Side-chain replacements in an antibody Fv against poppy SUMO

The target is the small ubiquitin-related modifier (SUMO) from Papaver. The site spans strands and a neighboring helix, mixing hydrophobic and charged side chains. All structures and binding effects here are computed estimates, untested by experiment.

Target sequence: MGFGLRNRTCLPTNMSGVVVAEGSSSHVHITVKSNCVGDEVFFRMKRNSLLSKLINAYCELKGIQIVPSTFNTIRFVYDGTRIKPEDTPNQLGMENGAEIDCIVELIGGGY

Starting Fv: VH: EVQLVESGGGLVQPGGSLRLSCAASGFTLGNPWIHWVRQAPGKGLEWVASIEPEKNKTYYADSVKGRFTISADTSKNTAYLQMNSLRAEDTAVYYCARDLFPGDDGGGFYYWGQGTLVTVSS VL: DIQMTQSPSSLSASVGDRVTITCRASQSIDSDVAWYQQKPGKAPKLLIYSAPLPLSGVPSRFSGSRSGTDFTLTISSLQPEDFATYYCQQYSSSTITFGEGTKVEIK

Computed backbone of the complex, before any changes:
């Protein structure tokens, strides 16, 4: 679905008299930067969604396969701390403009 | 690499049926939603149907409700569009597509197949 | 359903021109709008999602903006490879709606 076709059905703004409970504050804009895997990537996601979804999307966009051996050489870091699979933007206190570093260890000077 | 490959298009008479397939590779069908979008010759894009395979939730455009059924077979990593009671106005190239994000976060349709042509003509 | 009224339906422009394409949503929506480029015989290509966020690898001459229910795609300096058809898409409701498309042609 992408986000939320289910979410879309719950909060239609086209119905007169329907309370719109969510606004732009339900989402956060996050930038993923890398030390050697191309340009920055900008994401918008729900504050209570797992950051593992963002990491997977980033890896798909960049052609990075996450396998046990590759996982050990690639880290996603926010505010100095490695992002855990269960973390959400809310749990880490992310606000618009939050930056995640994708850190790829370079062996032999090339990737 | 994420890939989507449609198949099953062809020529069919009005009132007939056809089943389209969308074979996925590079990701596991389950969390990501799959969409069908069609484009009549010389016309714009029209969304047809969507499925959230993990929860087995489906959504349809009004123009196809009751005639089309979207489904997914996670064991074959393939989504399907069963089209019944076909009409001339269903003639189009049918694309399958996937959102940028897996799951319900959205992000537009980043991944598209090559399309398969369905022609409904007597 | 949320209707997306896209304008113009077509335009002619020269390389180097600034091009502006507009979609109006029939009701208030958040930033749940995407923009696509499509060349003949090809599948659409996502340019911008959650307006105004451009995808990585999209040339910087493409930008999106929002003012209320009006969404705009701008190409600041048209290049030869930008001659194509452009579509907006809303994904804010239970159904998905595309704009009718804007064909950008060489003058």
């Amino acid at each position: 679905m992408g986000f939320g076709l289910r979410n879309r059905t719950c909060l239609p703004t086209n119905m007169s008299g329907v309370v719109v409970a969510e606004g732009s504050s339900s989402h956060v804009h996050i930038t993923v930067k890398s030390n050697c895997v191309g340009d920055e990537v900008f994401f918008r996601m729900k504050r209570n969604s797992l950051l593992s979804k963002l990491i997977n999307a980033y890896c798909e966009l960049k052609g990075i396969q996450i396998v046990p051996s590759t996982f050990n050489t690639i880290r996603f870091v926010y505010d100095g701390t490695r992002i855990k699979p269960e973390d959400t933007p809310n749990q880490l206190g992310m606000e618009n403009g939050a930056e995640i570093d994708c850190i790829v260890e370079l062996i032999g000077g090339g990737y | 690499e994420v890939q989507l490959v449609e198949s099953g298009g062809g020529l069919v008479q009005p009132g007939g049926s056809l089943r389209l397939s969308c074979a996925a590779s590079g990701f596991t069908l389950g969390n990501p939603w799959i969409h069908w979008v069609r484009q009549a010759p010389g016309k714009g894009l029209e969304w047809v149907a969507s499925i959230e395979p993990e929860k087995n939730k489906t959504y349809y455009a009004d123009s196809v409700k009751g005639r089309f059924t979207i489904s997914a077979d996670t064991s074959k990593n393939t989504a399907y569009l069963q089209m019944n009671s076909l009409r001339a106005e269903d003639t189009a190239v049918y694309y399958c597509a996937r959102d940028l994000f897996p799951g319900d976060d959205g992000g537009g349709f980043y991944y598209w197949g090559q399309g398969t042509l369905v022609t409904v003509s007597s | 359903d949320i209707q997306m009224t896209q304008s113009p339906s077509s335009l002619s422009a020269s390389v180097g021109d600034r091009v502006t394409i507009t979609c109006r949503a029939s009701q208030s929506i958040d930033s749940d709008v995407a923009w696509y480029q499509q060349k003949p015989g090809k599948a659409p290509k996502l340019l911008i999602y959650s307006a105004p966020l451009p995808l990585s690898g999209v040339p910087s001459r493409f930008s999106g903006s929002r003012s209320g229910t009006d969404f705009t795609l701008t190409i600041s300096s048209l290049q030869p490879e930008d001659f194509a058809t452009y579509y907006c898409q809303q994904y804010s409701s239970s159904t998905i709606t595309f704009g009718e498309g804007t064909k950008v042609e060489i003058k």

Numbering is sequential along each chain, not by an antibody scheme. Binder residues are labelled VH or VL, and all others belong to the target.

At the start, VH Phe101 in CDR-H3 rests against Phe43, Lys53, Leu54 and Ala57, while VH Arg98, VH Asp104 and VH Asp105 form salt bridges with Glu60, Lys46 and Lys53, respectively. VL Asp30 and VL Asp32 pair with Arg44, and VL Tyr49 hydrogen-bonds to the backbone from Phe42 to Arg44.

Round 1 puts glutamine in place of VL Ser50 and tyrosine in place of VL Ser56. Predicted affinity is about the same. The glutamine adds a hydrogen bond to the Arg44 backbone and the tyrosine reaches Lys62, but the pose shifts and VL Tyr49 loses its bond to Phe43. Gains and losses may cancel, and the starting design remains the running best.

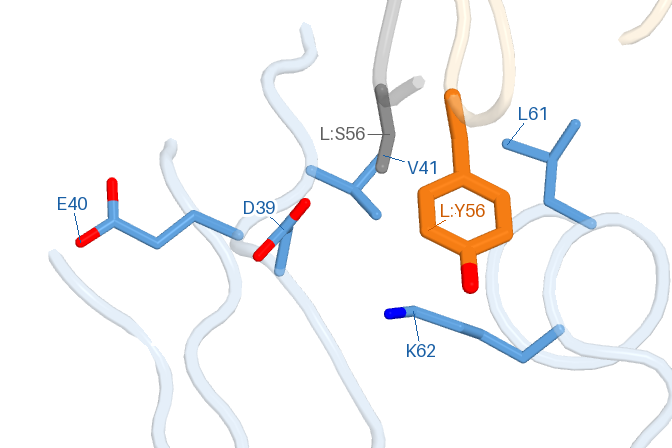
Tyrosine in place of VL Ser56 near Val41 and Lys62, with the old side chain gray, the new one orange and target residues blue. In every panel, a dashed line is a polar contact in that particular model; some don't hold up in repeat predictions, and the text doesn't count them.

Round 2 tries alanine in place of VL Ser93 and arginine in place of VL Ser94. Predicted binding hardly changes, and neither is kept. These CDR-L3 positions make no steady contact before or after, which probably explains the indifference despite a shifted pose.

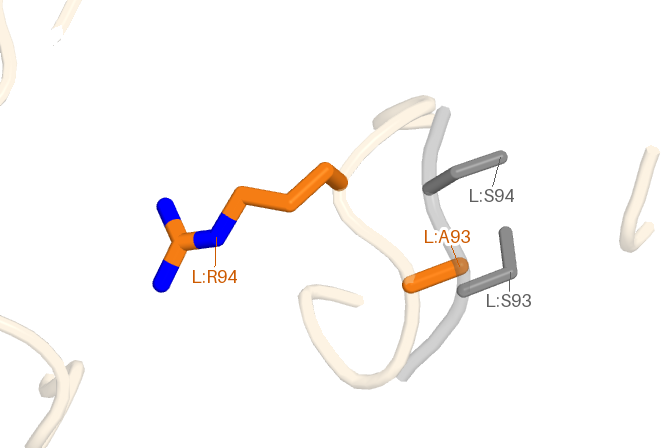
Alanine in place of VL Ser93 and arginine in place of VL Ser94, with the old binder overlaid on the new pose and no target residue nearby.

In round 3, with glutamate in place of VL Ser31, predicted affinity rises. The serine only grazes Arg44, whereas the longer, negatively charged glutamate lies against it, forms a salt bridge and hydrogen-bonds to His29. The pose adjusts, and VH Tyr111 gains a hydrogen bond to Glu60. Arg44 appears to welcome another acidic neighbor, and this design becomes the running best.

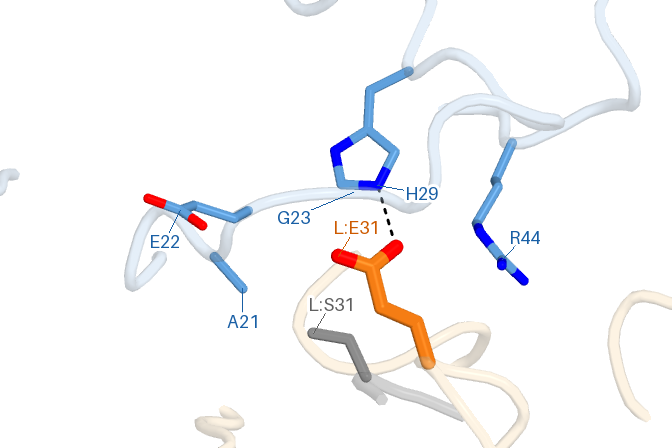
Glutamate in place of VL Ser31, with His29 and Arg44.

Round 4 combines asparagine in place of VH Tyr111 with aspartate in place of VL Ser56. The modelled interaction gets weaker, so both are dropped. The aspartate turns a hydrogen bond with Lys62 into a salt bridge, but the short asparagine loses the tyrosine's hold on Glu60, and the pose moves. Either replacement could be responsible.

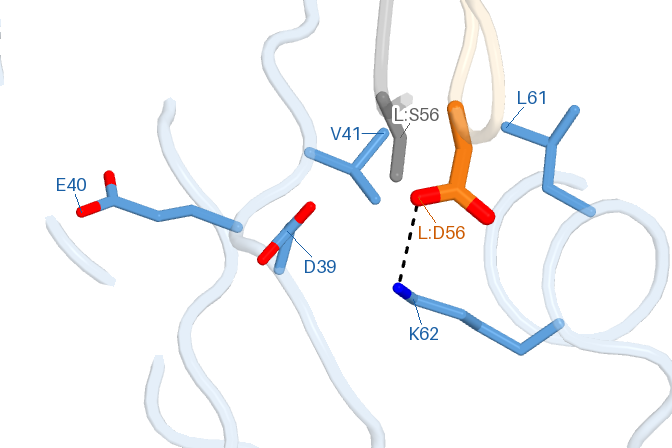
Aspartate in place of VL Ser56, with Val41 and Lys62.

Round 5 brings asparagine in place of VL Asp32 and arginine in place of VL Ser50. Predicted affinity falls sharply, and the pair is discarded. No reliable pose emerges, so the new contacts are unknown. Both original residues engage Arg44, and removing a negative charge while adding a positive one plausibly repels it.

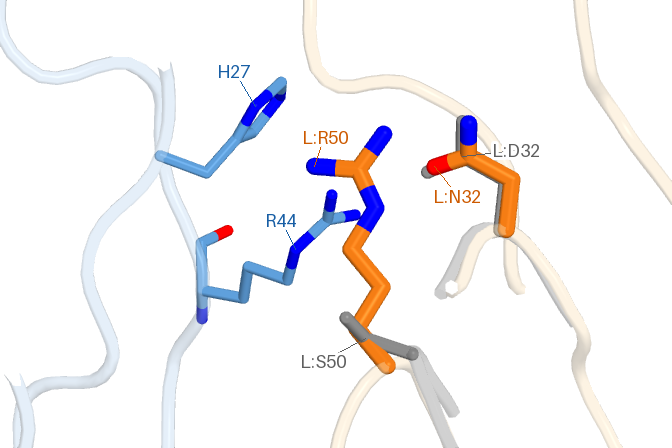
Asparagine in place of VL Asp32 and arginine in place of VL Ser50, laid onto the earlier pose near His27 and Arg44.

Round 6 places lysine in place of VH Tyr111 and glutamine in place of VL Glu31. Predicted binding is weaker, and the running best stands. Glutamine is about the size of glutamate but uncharged, and it only brushes His29 and Arg44. The lysine, despite its charge, does not take over the contact with Glu60. Both losses may contribute.

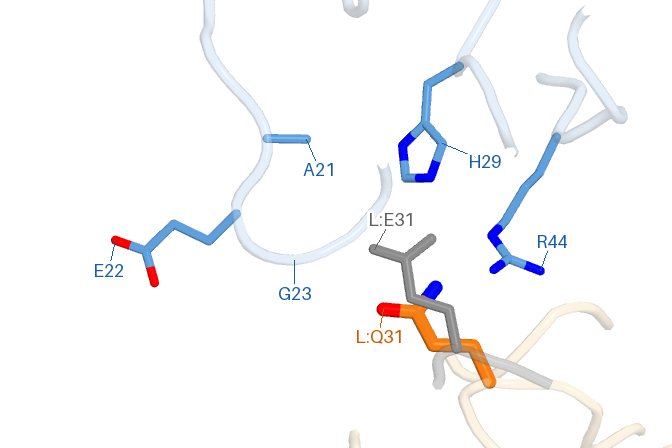
Glutamine in place of VL Glu31, with His29 and Arg44.

Round 7 introduces leucine in place of VH Phe101 and glutamate in place of VH Asp105. The modelled interaction gets stronger, and both join the running best. The glutamate preserves the hydrogen bonds to Ser49 and the Lys46 backbone and the salt bridge to Lys53, while its longer chain settles against Met45, Lys46 and Lys53. Leucine retains only Phe43 among the ring's partners. Added packing may outweigh lost packing, but neither replacement can be credited alone.

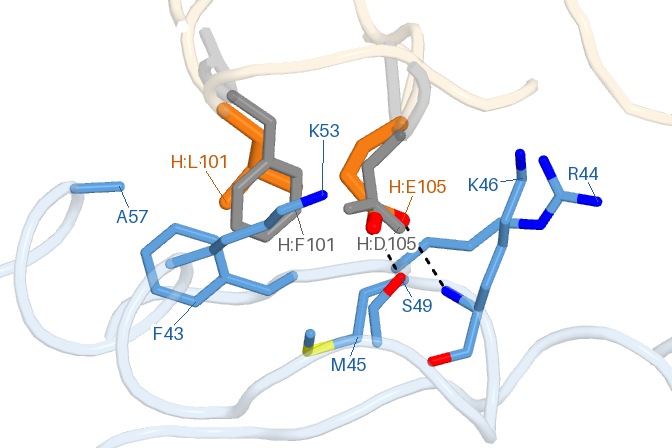
Leucine in place of VH Phe101 and glutamate in place of VH Asp105, with Phe43, Met45, Lys46, Ser49 and Lys53.

Round 8 pairs threonine in place of VH Tyr111 with arginine in place of VL Tyr49. Predicted affinity is far lower, with no dependable pose, and neither is kept. VH Tyr111 is marginal in the running best, so suspicion falls on losing VL Tyr49, a framework residue bonded to the backbone of Phe42 and Arg44. Another positive charge near Arg44 may compound the loss.

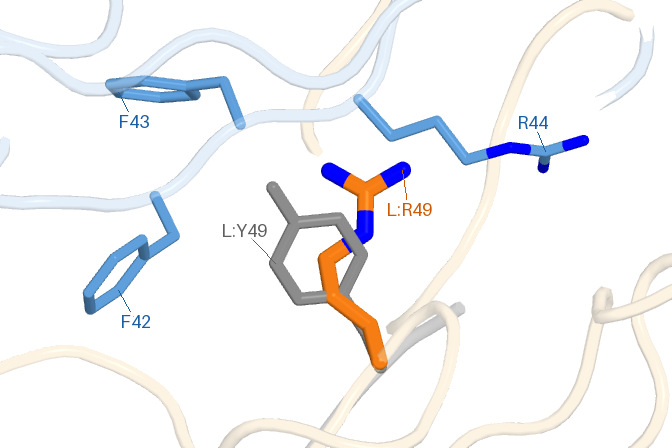
Arginine in place of VL Tyr49, laid onto the earlier pose near Phe42, Phe43 and Arg44.

Round 9 tests tyrosine in place of VH Arg98 and aspartate in place of VH Tyr111. The combination is expected to hurt badly and is set aside. Its pose is too uncertain to read, but it removes the salt-bridge partner of Glu60 and puts an acid nearby, which could turn attraction into repulsion.

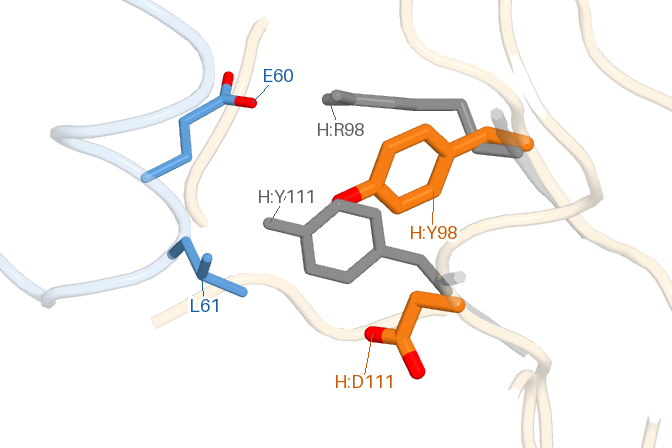
Tyrosine in place of VH Arg98 and aspartate in place of VH Tyr111, laid onto the earlier pose near Glu60 and Leu61.

In round 10, with valine in place of VH Leu100, predicted affinity falls. Leucine touches Phe43 in the running best, while valine touches Leu61 instead, and VH Glu105 comes away from Met45. The shorter side chain, branched close to the backbone, may fit this hydrophobic surface less well. Leucine stays.

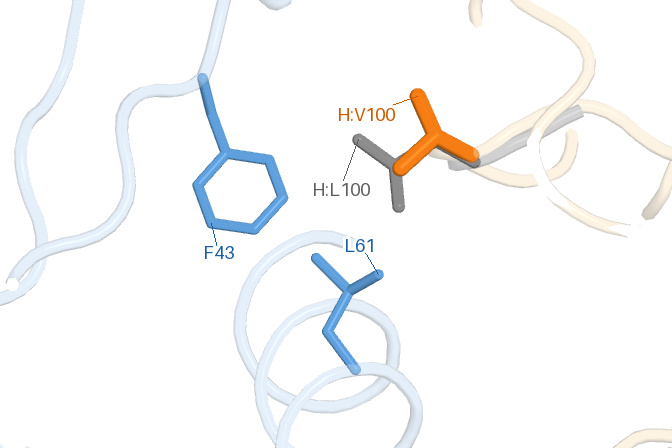
Valine in place of VH Leu100, with Phe43 and Leu61.

Round 11 puts tyrosine in place of VH Pro32, leaving predicted binding essentially unchanged. Where proline has no steady contact, tyrosine hydrogen-bonds to Asn56. However, VH Glu105 loses its salt bridge to Lys53, perhaps offsetting the gain. The replacement is not carried forward.

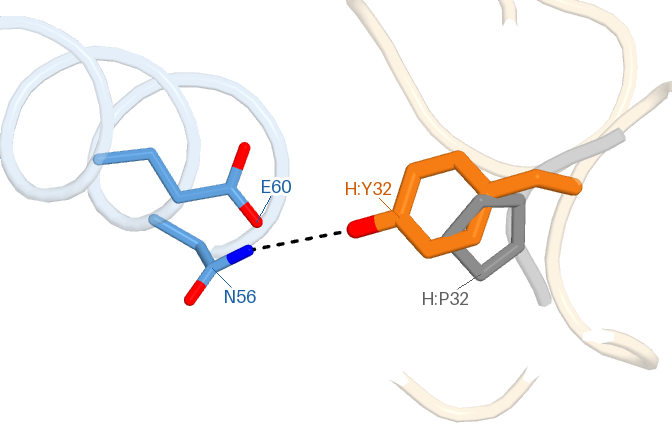
Tyrosine in place of VH Pro32, with Asn56 and Glu60.

Round 12 tries methionine in place of VH Leu101. Predicted affinity holds level, so leucine remains. The flexible methionine reaches Lys53 and Leu54 as well as Phe43, while VH Leu100 loses contact with Phe43. Touching more of the target from this position seems to bring no automatic benefit.

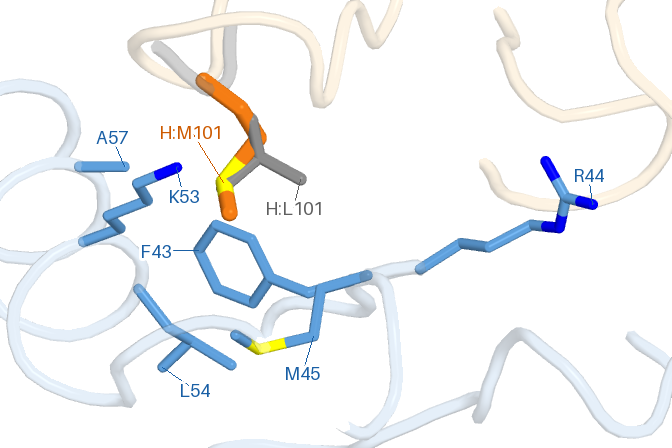
Methionine in place of VH Leu101, with Phe43, Lys53 and Leu54.

With serine in place of VL Asp30 in round 13, the modelled interaction is about as strong as before. A salt bridge to Arg44 disappears, and VL Tyr49 regains its bond to the Phe43 backbone. That bridge may be dispensable while VL Glu31 and VL Asp32 are present, though the running best keeps it.

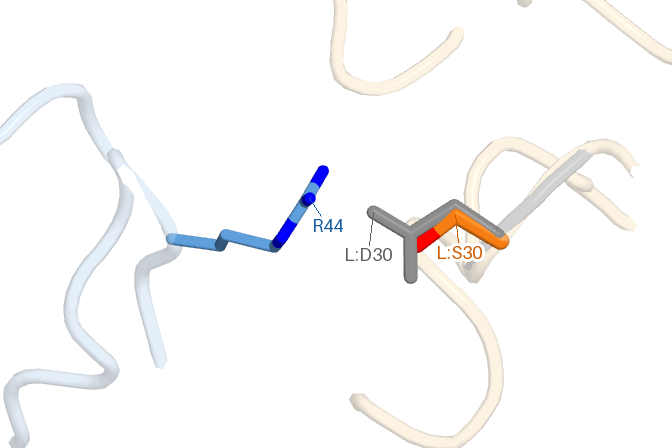
Serine in place of VL Asp30 near Arg44, with the old binder overlaid on the new pose.

Round 14 sets glycine in place of VL Ser50. Predicted affinity is higher, giving a new running best. Serine rests against Arg44, whereas glycine scarcely meets it. VL Tyr49 now leans on Phe43, although VH Leu100 leaves Phe43 and VH Glu105 loses its bridge to Lys53. Removing the side chain may let its neighbors settle, but the contacts do not clearly explain the gain.

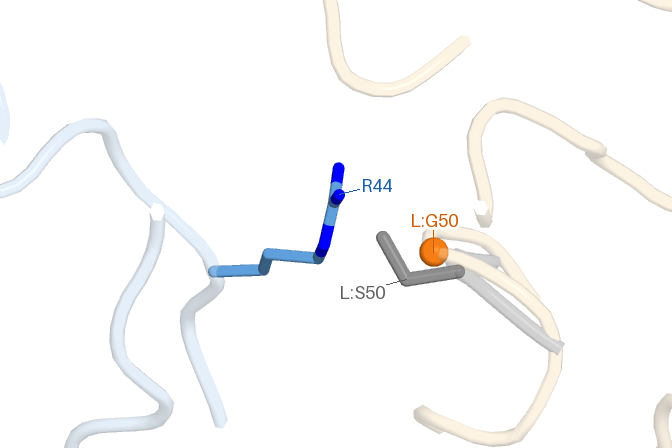
Glycine in place of VL Ser50, with Arg44.

Round 15 returns to aspartate in place of VH Glu105. Predicted binding stays much the same, and glutamate is retained. Aspartate keeps the Met45 contact and the hydrogen bonds to Ser49 and the Lys46 backbone, and it restores the Lys53 salt bridge. In this background, either acid appears to serve.

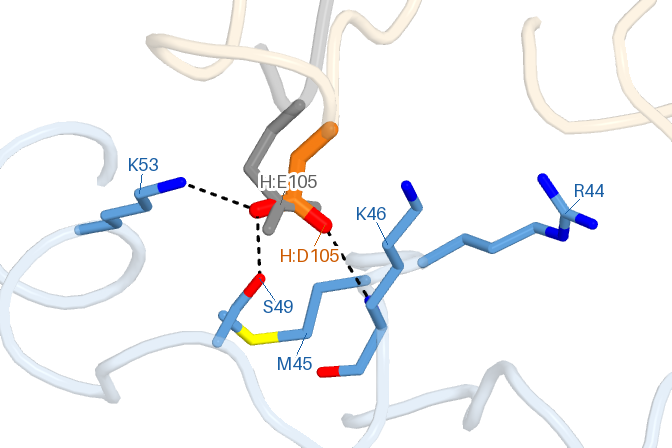
Aspartate in place of VH Glu105, with Met45, Lys46, Ser49 and Lys53.

Round 16 combines glutamine in place of VH Pro102 with tryptophan in place of VH Glu105. Predicted binding is much weaker, and both are dropped. Glutamine trades the proline's contact with Lys53 for a hydrogen bond to Glu60. The bulky tryptophan merely skims Lys46, forfeiting the acid's hydrogen bonds. That loss is a likely cause, though removing proline may also loosen the loop.

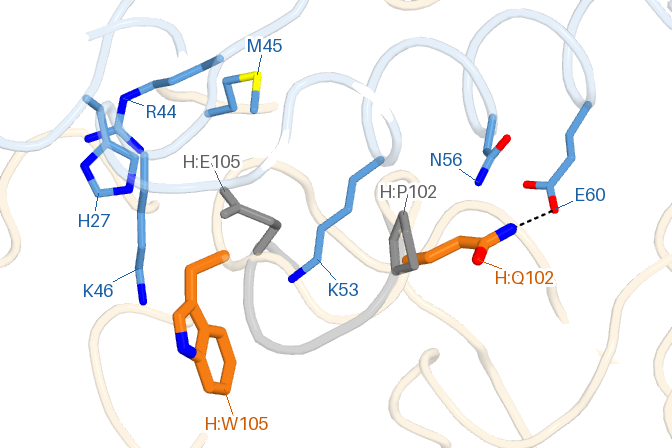
Glutamine in place of VH Pro102 and tryptophan in place of VH Glu105, with Met45, Lys46, Lys53 and Glu60.

Round 17 tests tyrosine in place of VH Asp104. Predicted affinity falls steeply, so aspartate stays. In the running best it forms salt bridges with Lys46 and Lys53, while the neutral ring only grazes His27 and Lys46. VH Glu105 regains its bridge to Lys53 without making up the difference, suggesting that the charge is needed at VH position 104 itself.

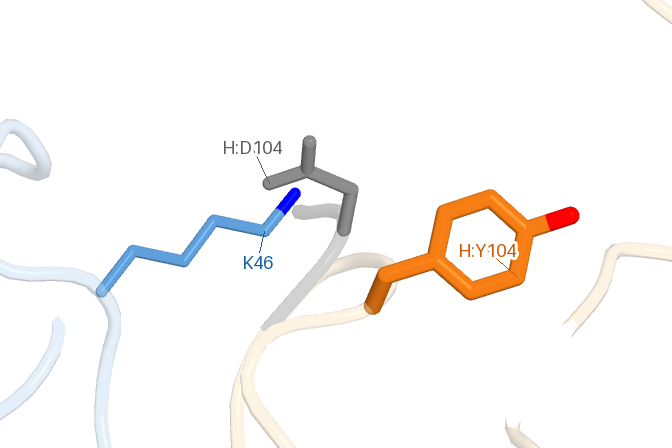
Tyrosine in place of VH Asp104 near Lys46, with the old binder overlaid on the new pose.

The best design overall comes from round 14 and carries VH Leu101, VH Glu105, VL Glu31 and VL Gly50. Its modelled interface is confident, and its predicted binding is far stronger than that of the starting Fv.

Final Fv: VH: EVQLVESGGGLVQPGGSLRLSCAASGFTLGNPWIHWVRQAPGKGLEWVASIEPEKNKTYYADSVKGRFTISADTSKNTAYLQMNSLRAEDTAVYYCARDLLPGDEGGGFYYWGQGTLVTVSS VL: DIQMTQSPSSLSASVGDRVTITCRASQSIDEDVAWYQQKPGKAPKLLIYGAPLPLSGVPSRFSGSRSGTDFTLTISSLQPEDFATYYCQQYSSSTITFGEGTKVEIK

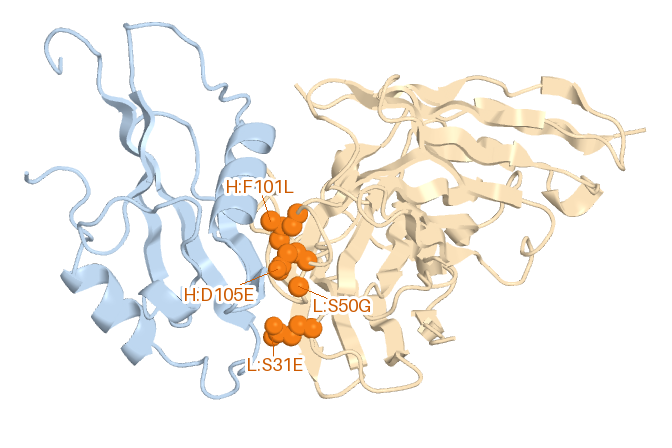
The final complex, with the target pale blue, the binder pale orange and side chains that differ from the start as orange spheres.

Against this target, the predictions favor acids facing the basic residues. Arg44 is served by VL Glu31 and probably VL Asp32, with VL Asp30 less important. Lys46 and Lys53 call for VH Asp104, supported by either acid at VH position 105. On the hydrophobic surface around Phe43 and Leu61, leucine is preferred to valine at VH position 100, and leucine or methionine suits VH position 101. Glycine is favored over serine at VL position 50.

The predictions also favor keeping VL Tyr49 on the target's strand backbone and VH Arg98 opposite Glu60, although that evidence comes from paired replacements. They argue against positive charge beside Arg44, negative charge beside Glu60, and bulky aromatic rings in place of the acids at VH positions 104 and 105. Extra contacts with Asn56 or Lys62 bring no evident gain in predicted affinity.